Antibody Fv variants against a Roseovarius response regulator receiver domain

A lysine projects from a strand of the target, a response regulator receiver domain protein from Roseovarius, placing a positive charge beside a helix that carries valines and acidic residues. The binder is an antibody Fv, with its heavy chain (HC) and light chain (LC) each numbered sequentially. All structures and binding changes here are computed predictions, unconfirmed by measurement.

Target sequence: MALSSVLVVEDDPVICVGLEVALSDAGCQSLKSACSYEDALAAINARSFDYCILDLDLGNSFKGPFPNEPEGRRLLAILQSRGVSTVVYSGILDEQRRIRDLDPSVITIDKTEPAQTVIEALGRFKRSNSALA

Starting design: VH: QVQLVQSGAEVKKPGASVKVSCKAFGYTFTNYNIHWVRQAPGQGLEWVGWIDPEDGDTNYAQKFQGRVTMTRDTSISTAYMELSRLRSDDTAVYYCARPRFGSSSLGAAAYWGQGTMVTVSS VL: DIQMTQSPSSVSASVGDRVTIACRASQSISIILNWYQQRPGKAPQLLIYALNRLASGVPSRFSGSGSGTDFTLTINSLQPEDFATYYCQQGLSKPLTFGGGTKLEIK

Computed backbone of the complex, before any changes:
């Protein structure tokens, strides 16, 4: 079956367009984009998603009087607890390594890989996720 | 089956305000942004801004900041654009448009309303 | 703001001709370039998105190409329904901006 609903957490418009095109080509039914972890959390609280493509390296974010926390890992944990099949798409090698060390079953893809690689991972993860459900 | 239907033409005097409506059909209204684009007679297209119908968040072109307000009523799947302190150079057709895919992408606008002519004259 | 410059502003052509329309961005916009067709008295219609992807229902005689700052819309074997005004548009940064348009007229 085609990918039904996908949340993309990414603030770089070039990467977003690449993922949007690849998802549309793969028969994705709906796409919601969030350019911050706060917006992503609001989105998953407002409706359900089958999949998420999660960027752990959103650029320089809010620098107010409360420094940013490593919110990407918290969001990943929330997505997993809600059964959202998540692929991490990150350019930060240390974060990729940390995620894999904590949970080797999490799919991480480096941002040097094209968007098509991410879409293919969702398809394979779908088969694995079905077995876990 | 996706359709955007706009309110009718308006004639206004300088200094007045206008509110244009855009009713959405054939899709889940809160899943896609609504863009507003205008076109002065014989001129090209100019982006005014967008609204995210899910939470009401907006983004306006700086040129319109302070004069434009975009709102929505999710119970009737309708977006609104209000432009205040009208000038003669605000005379244009105002379009609402929805992206082809995705809700917060700076993507391509695949579905357009029929346009609303707003004429500002003394 | 990213300025989009189209050329020519108008072109006359015959049915069956090949037509090219140029669009230039004031700074690199990668592949985030869309094309619209607008017939007189009608709303614009999406023709091409993300540089070279045809919108739903758009015939294959339309194509987009280019990179970075220089982009081209090509219409092969022009048909009577293709006489319209064409606009390019960048989607990289706000405000979203359009080219000035190219009016394609029958010779």
């Amino acid at each position: 079956m085609a990918l039904s609903s996908v949340l993309v957490v990414e603030d770089d418009p070039v990467i977003c367009v690449g993922l949007e095109v690849a998802l549309s080509d793969a028969g994705c039914q709906s796409l919601k984009s969030a350019c911050s972890y706060e917006d992503a959390l609001a989105a998953i609280n407002a409706r359900s998603f089958d999949y998420c493509i999660l960027d752990l390296d959103l650029g320089n974010s809010f620098k107010g009087p409360f420094p940013n926390e490593p919110e990407g890992r918290r969001l990943l944990a929330i997505l997993q607890s809600r059964g959202v099949s998540t692929v991490v798409y990150s350019g930060i090698l240390d974060e990729q390594r940390r995620i894999r060390d904590l949970d080797p079953s999490v799919i991480t893809i480096d941002k040097t890989e094209p968007a098509q690689t991410v879409i293919e991972a969702l398809g394979r993860f779908k088969r694995s996720n079905s077995a876990l459900a | 089956q996706v359709q955007l239907v706009q309110s009718g033409a308006e004639v206004k005097k300088p200094g007045a305000s206008v509110k244009v409506s855009c009713k959405a059909f054939g899709y889940t209204f809160t899943n896609y942004n609504i863009h507003w684009v205008r076109q002065a007679p014989g001129q090209g297209l100019e982006w005014v801004g967008w609204i995210d119908p899910e939470d009401g968040d907006t983004n306006y072109a700086q040129k319109f900041q302070g004069r434009v307000t975009m709102t929505r009523d999710t119970s009737i799947s309708t977006a609104y654009m209000e432009l205040s302190r009208l000038r003669s150079d605000d005379t244009a057709v105002y379009y609402c448009a929805r992206p082809r895919f995705g809700s917060s992408s700076l993507g391509a606008a695949a579905y357009w309303g029929q346009g609303t002519m707003v004429t500002v004259s003394s | 703001d990213i300025q989009m410059t189209q050329s020519p502003s108008s072109v006359s052509a015959s049915v069956g001709d090949r037509v090219t329309i140029a669009c230039r961005a004031s700074q690199s916009i990668s592949i985030i370039l869309n094309w619209y067709q607008q017939r007189p008295g009608k709303a614009p219609q999406l023709l091409i998105y993300a540089l070279n992807r045809l919108a739903s229902g758009v015939p294959s005689r339309f194509s987009g190409s280019g990179s970075g700052t220089d982009f081209t819309l090509t219409i092969n074997s022009l048909q009577p329904e293709d006489f319209a005004t064409y606009y390019c548009q960048q989607g990289l940064s706000k405000p979203l901006t359009f080219g000035g348009g190219t009016k394609l007229e029958i010779k």

At the start, that lysine, target Lys32, forms a salt bridge with HC Asp52. CDR-H3 spans the strand and the helix, while the LC lies along the helix from target Pro13 to Asp25. Binder residues carry an HC or LC label throughout.

Mutant 1. HC G102F + LC L92F replaces a CDR-H3 glycine that grazes target Leu31 and a CDR-L3 leucine resting on target Pro13. The pair likely disfavors complex formation strongly. No reliable pose emerges. A ring in place of glycine may crowd the strand or restrict the loop, but the two substitutions are not separated here.

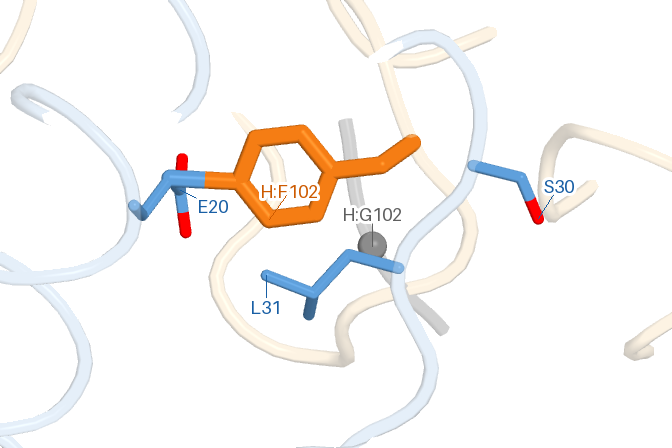
HC G102F near target Glu20, Ser30 and Leu31, with the old side chain gray, the new one orange and target residues blue. These views use one predicted model apiece and draw its polar contacts as dashes; the text goes by what most predictions agree on, which may be fewer bonds.

Mutant 2. HC R100Q changes the CDR-H3 arginine that hydrogen-bonds to target Ser24. Once it is introduced, the predicted interaction persists essentially unaltered, and the starting design is kept. The glutamine finds no lasting partner, but HC Ser105 gains contact with target Cys16 and a backbone hydrogen bond to target Glu20, which may offset the loss.

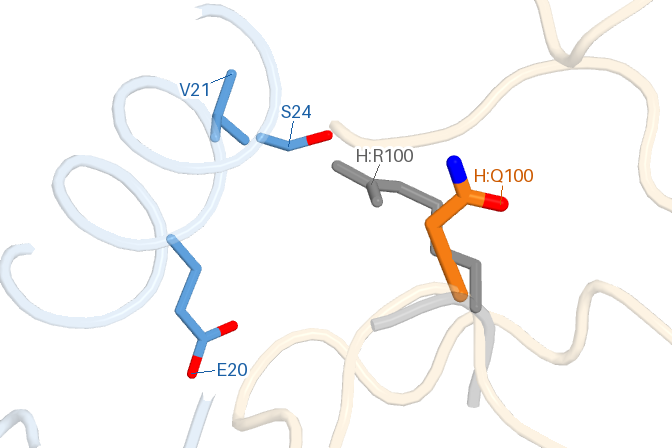
HC R100Q beside target Glu20, Val21 and Ser24.

Mutant 3. HC S104T + LC L92E alters a CDR-H3 serine in marginal contact with target Ser33 and the leucine on target Pro13. With both, the modelled complex seems far more loosely bound, and its geometry is uncertain. A carboxylate may suit the nonpolar proline poorly, or the branched threonine may strain the loop.

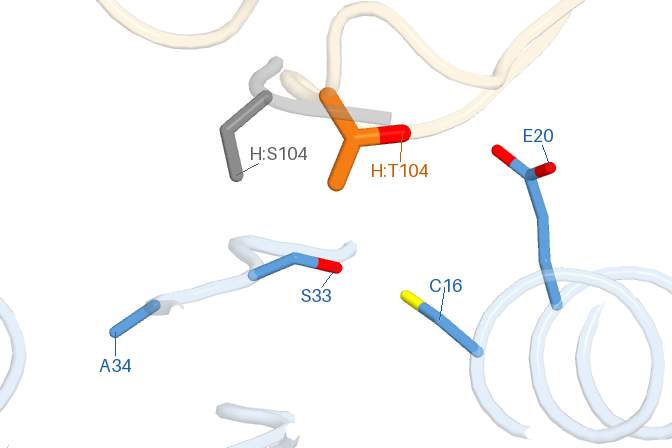
HC S104T with target Cys16, Glu20, Ser33 and Ala34.

Mutant 4. HC N31F + HC S103E replaces a CDR-H1 asparagine hydrogen-bonded to target Arg47 and a CDR-H3 serine that lies against target Lys32 and hydrogen-bonds to it. This mutant shows improved predicted binding and becomes the best design so far. HC Phe31 covers target Ser30 and Arg47, while HC Glu103 touches the lysine without a hydrogen bond or salt bridge. Burying surface under the ring plausibly helps, though this pair alone cannot assign credit.

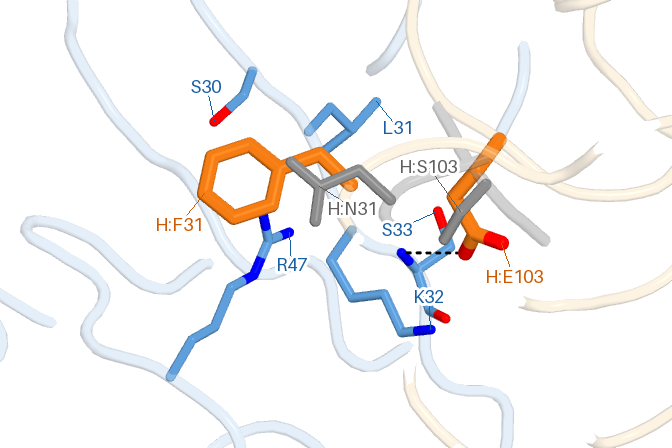
HC N31F + HC S103E along target Ser30 to Ser33 and Arg47.

Mutant 5. HC F101L shrinks the CDR-H3 residue nestled among target Glu20, Leu23, Ser24, Cys28, Ser30 and Leu31. It is likely a large setback. Leucine retains only target Glu20, Ser24 and Leu31, although HC Glu103 gains a backbone hydrogen bond to that last residue. The smaller side chain probably underfills the space between helix and strand.

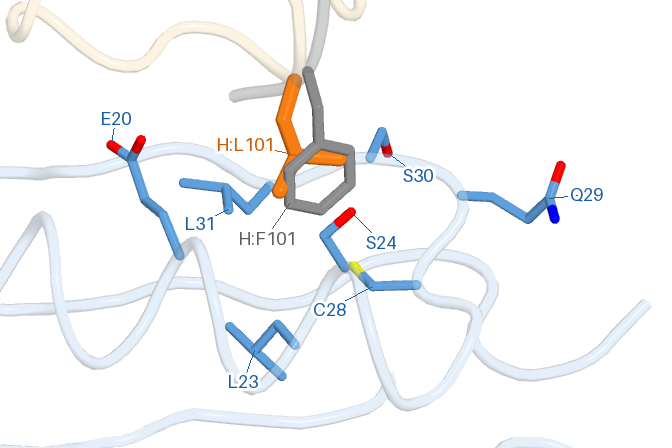
HC F101L among target Glu20, Leu23, Ser24, Cys28 and Leu31.

Mutant 6. HC E103R + LC S30G reverses the charge next to target Lys32 and removes a CDR-L1 side chain touching target Val14. What it produces is much weaker predicted binding, with no dependable pose. Repulsion between arginine and lysine is one possible cause, and a more flexible CDR-L1 is another.

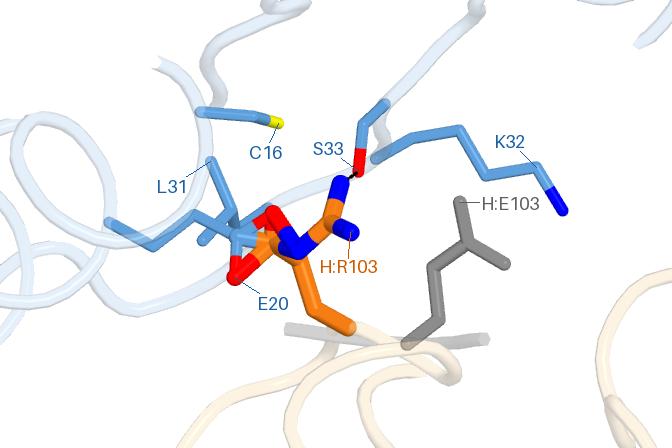
HC E103R near target Glu20, Leu31, Lys32 and Ser33.

Mutant 7. HC F31N + HC F101V + LC I29V removes the ring on target Ser30 and Arg47 and the ring between helix and strand, and trims a CDR-L1 residue with no stable target contact. The combination likely disfavors complex formation severely. The binder cannot be placed with confidence. Since leucine already serves poorly at HC 101, the still smaller valine is a reasonable suspect.

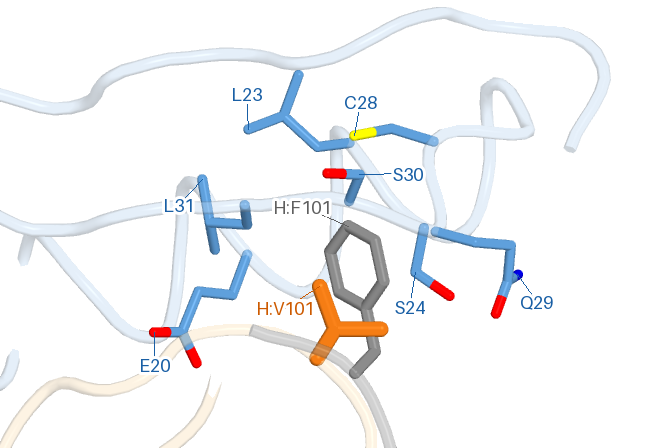
HC F101V among target Glu20, Leu23, Ser24, Cys28 and Leu31.

Mutant 8. LC I32V + LC L92F shortens a CDR-L1 isoleucine on target Val14 and Val17 and enlarges the leucine on target Pro13. Once they are introduced, the computed interaction stays about the same, and neither is kept. LC Val32 holds both valines, and LC Phe92 reaches target Val14 as well as Pro13. This patch appears to accept different nonpolar shapes, which shifts suspicion in mutant 1 toward HC G102F.

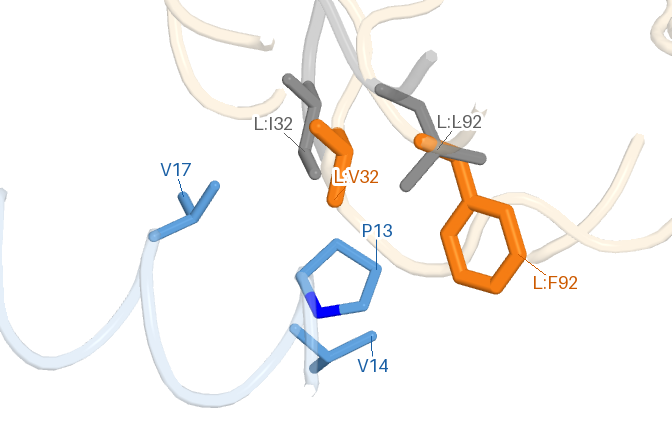
LC I32V + LC L92F with target Pro13, Val14 and Val17.

Mutant 9. HC E103S returns the glutamate lying against target Lys32 to serine. With it, the modelled complex seems more tightly bound, making this the best design so far. HC Ser103 keeps the lysine contact, pairs backbone to backbone with target Leu31 and hydrogen-bonds to the backbone of target Ser33. A small hydroxyl side chain probably lets the loop settle against the strand. Only HC N31F now differs from the start, so it accounts for the gain in mutant 4.

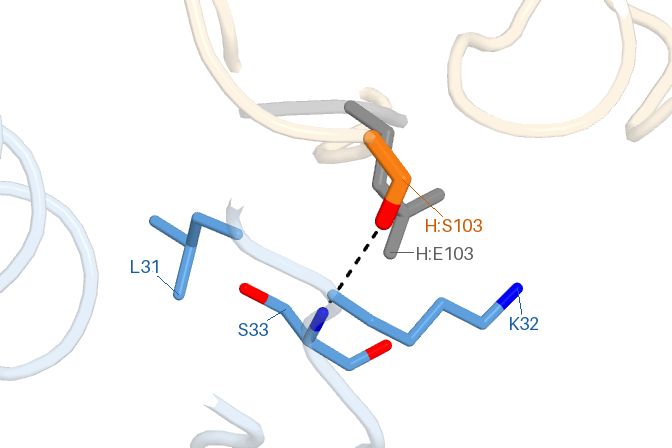
HC E103S beside target Leu31, Lys32 and Ser33.

Mutant 10. HC L106T + HC A109F + LC N52S changes a CDR-H3 leucine that skims target Pro13, along with CDR-H3 and CDR-L2 residues lacking persistent target contacts. The mutant shows improved predicted binding, and all three substitutions are carried forward. HC Thr106 sits against target Val17, while the other two still make no regular contact. The threonine methyl may fit the helix better, but indirect effects on loop shape could also contribute.

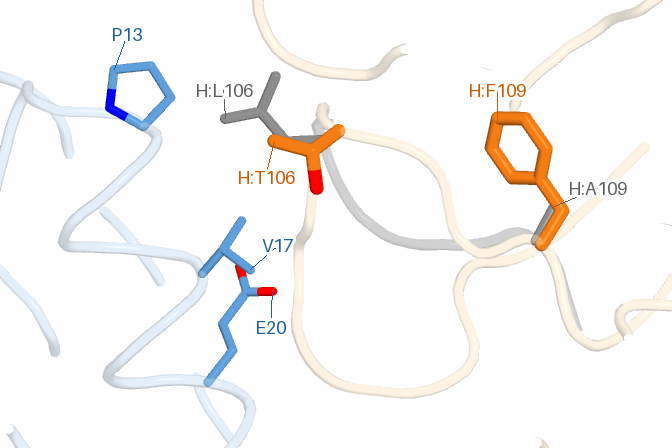
HC L106T + HC A109F with target Pro13, Val17 and Glu20.

Mutant 11. HC D52W + HC F101M + LC Y49L replaces the CDR-H2 aspartate paired with target Lys32, the ring between helix and strand, and a framework tyrosine that brushes target Val21. It is likely a major setback. No trustworthy pose results. Removing a salt bridge and swapping a rigid ring for a flexible chain could each be costly.

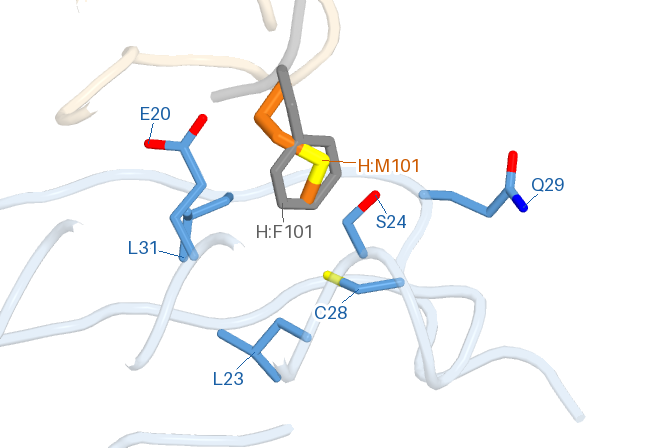
HC F101M among target Glu20, Leu23, Ser24, Cys28 and Leu31.

Mutant 12. HC S103V replaces the serine that engages target Leu31, Lys32 and Ser33. What it produces is far weaker predicted binding. The valine leaves the strand for target Glu20. LC Ile31 picks up target Val17, but HC Phe31 loses target Ser30, HC Phe101 loses target Leu23, and the salt bridge from HC Glu54 to target Arg47 breaks. A branched side chain without a hydroxyl seems to fit the strand poorly and shift the whole binder.

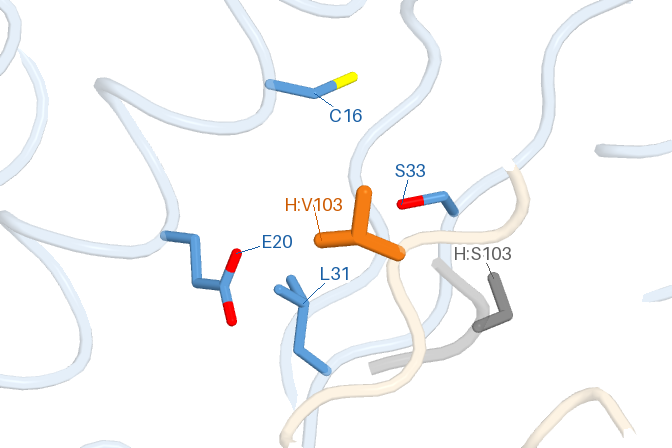
HC S103V, with the old binder laid onto the new pose, near target Cys16, Glu20, Leu31 and Ser33.

Mutant 13. HC F31N + HC R100L + LC L92Y changes the ring on target Ser30 and Arg47, the arginine bonded to target Ser24 and the leucine on target Pro13. Together they likely disfavor complex formation strongly. HC Asn31 touches and hydrogen-bonds to target Arg47, HC Leu100 has no stable partner, and LC Tyr92 moves to target Val14. HC Glu54 loses its bridge to target Arg47, and HC Phe101 loses target Leu23 and Cys28. Undoing HC N31F probably explains part of the decline.

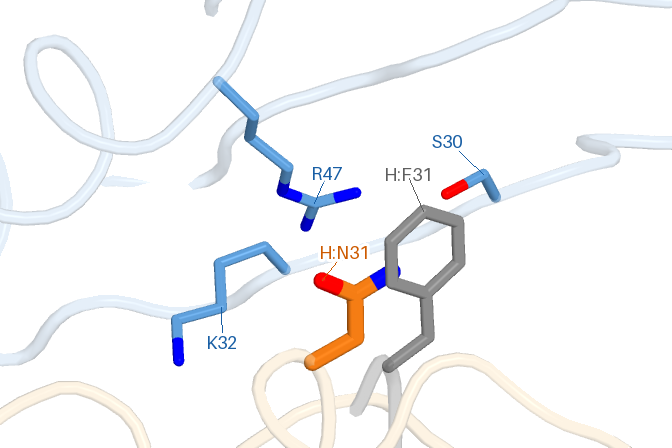
HC F31N beside target Ser30, Lys32 and Arg47.

Mutant 14. HC S103R + LC S30L + LC R53N replaces the strand-binding serine, the serine on target Val14, and a CDR-L2 arginine that lies over target Val21 and pairs with target Asp25. Once these are introduced, the predicted interaction weakens sharply, leaving no credible pose. Arginine beside target Lys32 is again suspect, as is the removed salt bridge, but neither is tested alone.

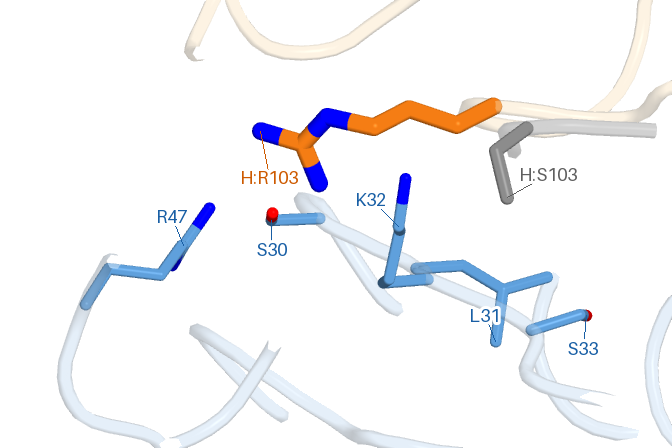
HC S103R along target Ser30 to Ser33 and Arg47.

Mutant 15. HC A110E adds a charge at a CDR-H3 position with no sustained target contact. With it, the modelled complex seems more loosely bound. The glutamate also stays off the target, so its own contacts do not explain the result. HC Phe101 loses target Leu23 and Cys28, and HC Ser103 loses its backbone bond to target Leu31, suggesting a change in loop shape.

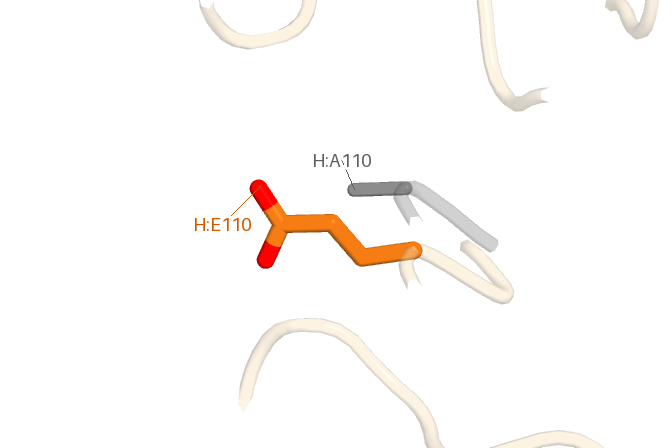
HC A110E, with no target residue close enough to be drawn.

Mutant 16. HC D52K + LC S30Y reverses the charge paired with target Lys32 and enlarges the serine on target Val14. The mutant shows greatly reduced predicted binding. LC Tyr30 keeps the valine contact, but HC Lys52 pairs with target Asp39, which also lies near the like-charged HC Asp55. Although new backbone hydrogen bonds form along the strand, HC Glu54 loses target Ala46 and Arg47, and HC Phe31 loses target Ser30. The charge reversal plausibly pulls CDR-H2 out of position.

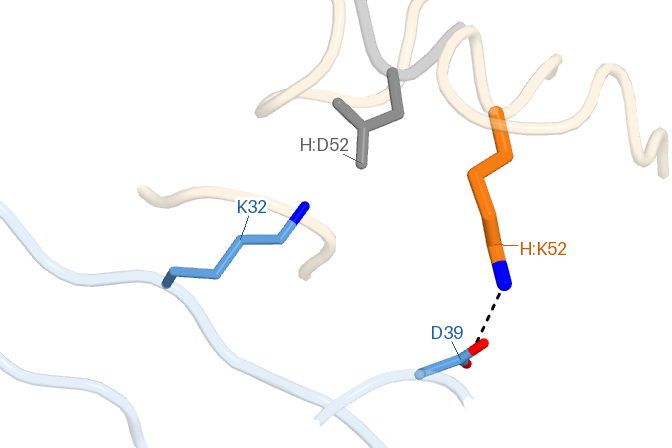
HC D52K with target Lys32 and Asp39.

The best design overall is mutant 10, which differs from the start by HC N31F + HC L106T + HC A109F + LC N52S. It is predicted to bind far better than the start, with a confidently modelled interface.

Final design: VH: QVQLVQSGAEVKKPGASVKVSCKAFGYTFTFYNIHWVRQAPGQGLEWVGWIDPEDGDTNYAQKFQGRVTMTRDTSISTAYMELSRLRSDDTAVYYCARPRFGSSSTGAFAYWGQGTMVTVSS VL: DIQMTQSPSSVSASVGDRVTIACRASQSISIILNWYQQRPGKAPQLLIYALSRLASGVPSRFSGSGSGTDFTLTINSLQPEDFATYYCQQGLSKPLTFGGGTKLEIK

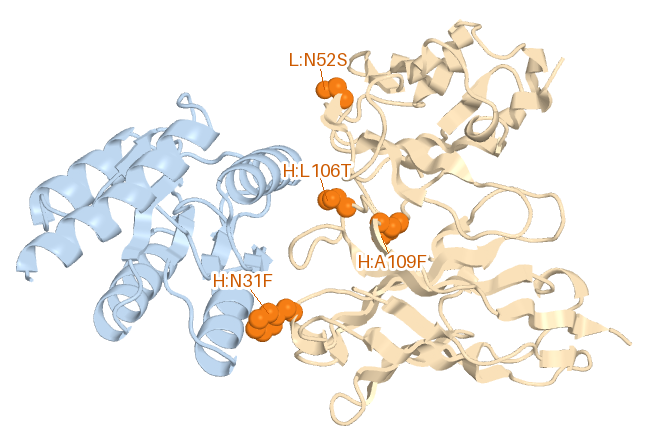
The whole final complex, with the target pale blue, the binder pale orange and side chains that differ from the start as orange spheres.

The predictions favor a binder anchored by CDR-H3, with phenylalanine at HC 101 filling the space between helix and strand and serine at HC 103 bonding to the strand backbone. They also favor an aromatic ring at HC 31 over target Ser30 and Arg47. Acidic residues at HC 52 and HC 54 meet target Lys32, and the latter also reaches target Arg47.

Along the helix, the preferred model covers target Pro13, Val14 and Val17 with nonpolar LC Ile32 and LC Leu92 and with small LC Ser30 and HC Thr106, while LC Arg53 pairs with target Asp25. There appears to be room for nonpolar alternatives at LC 32 and LC 92, and for glutamine at HC 100.

The clearest things to avoid, judging by single substitutions, are a smaller aliphatic residue at HC 101, valine or glutamate at HC 103, and glutamate at HC 110. Less certainly, because the evidence comes from combinations, the predictions also disfavor bulk at HC 102 and positive charge facing target Lys32.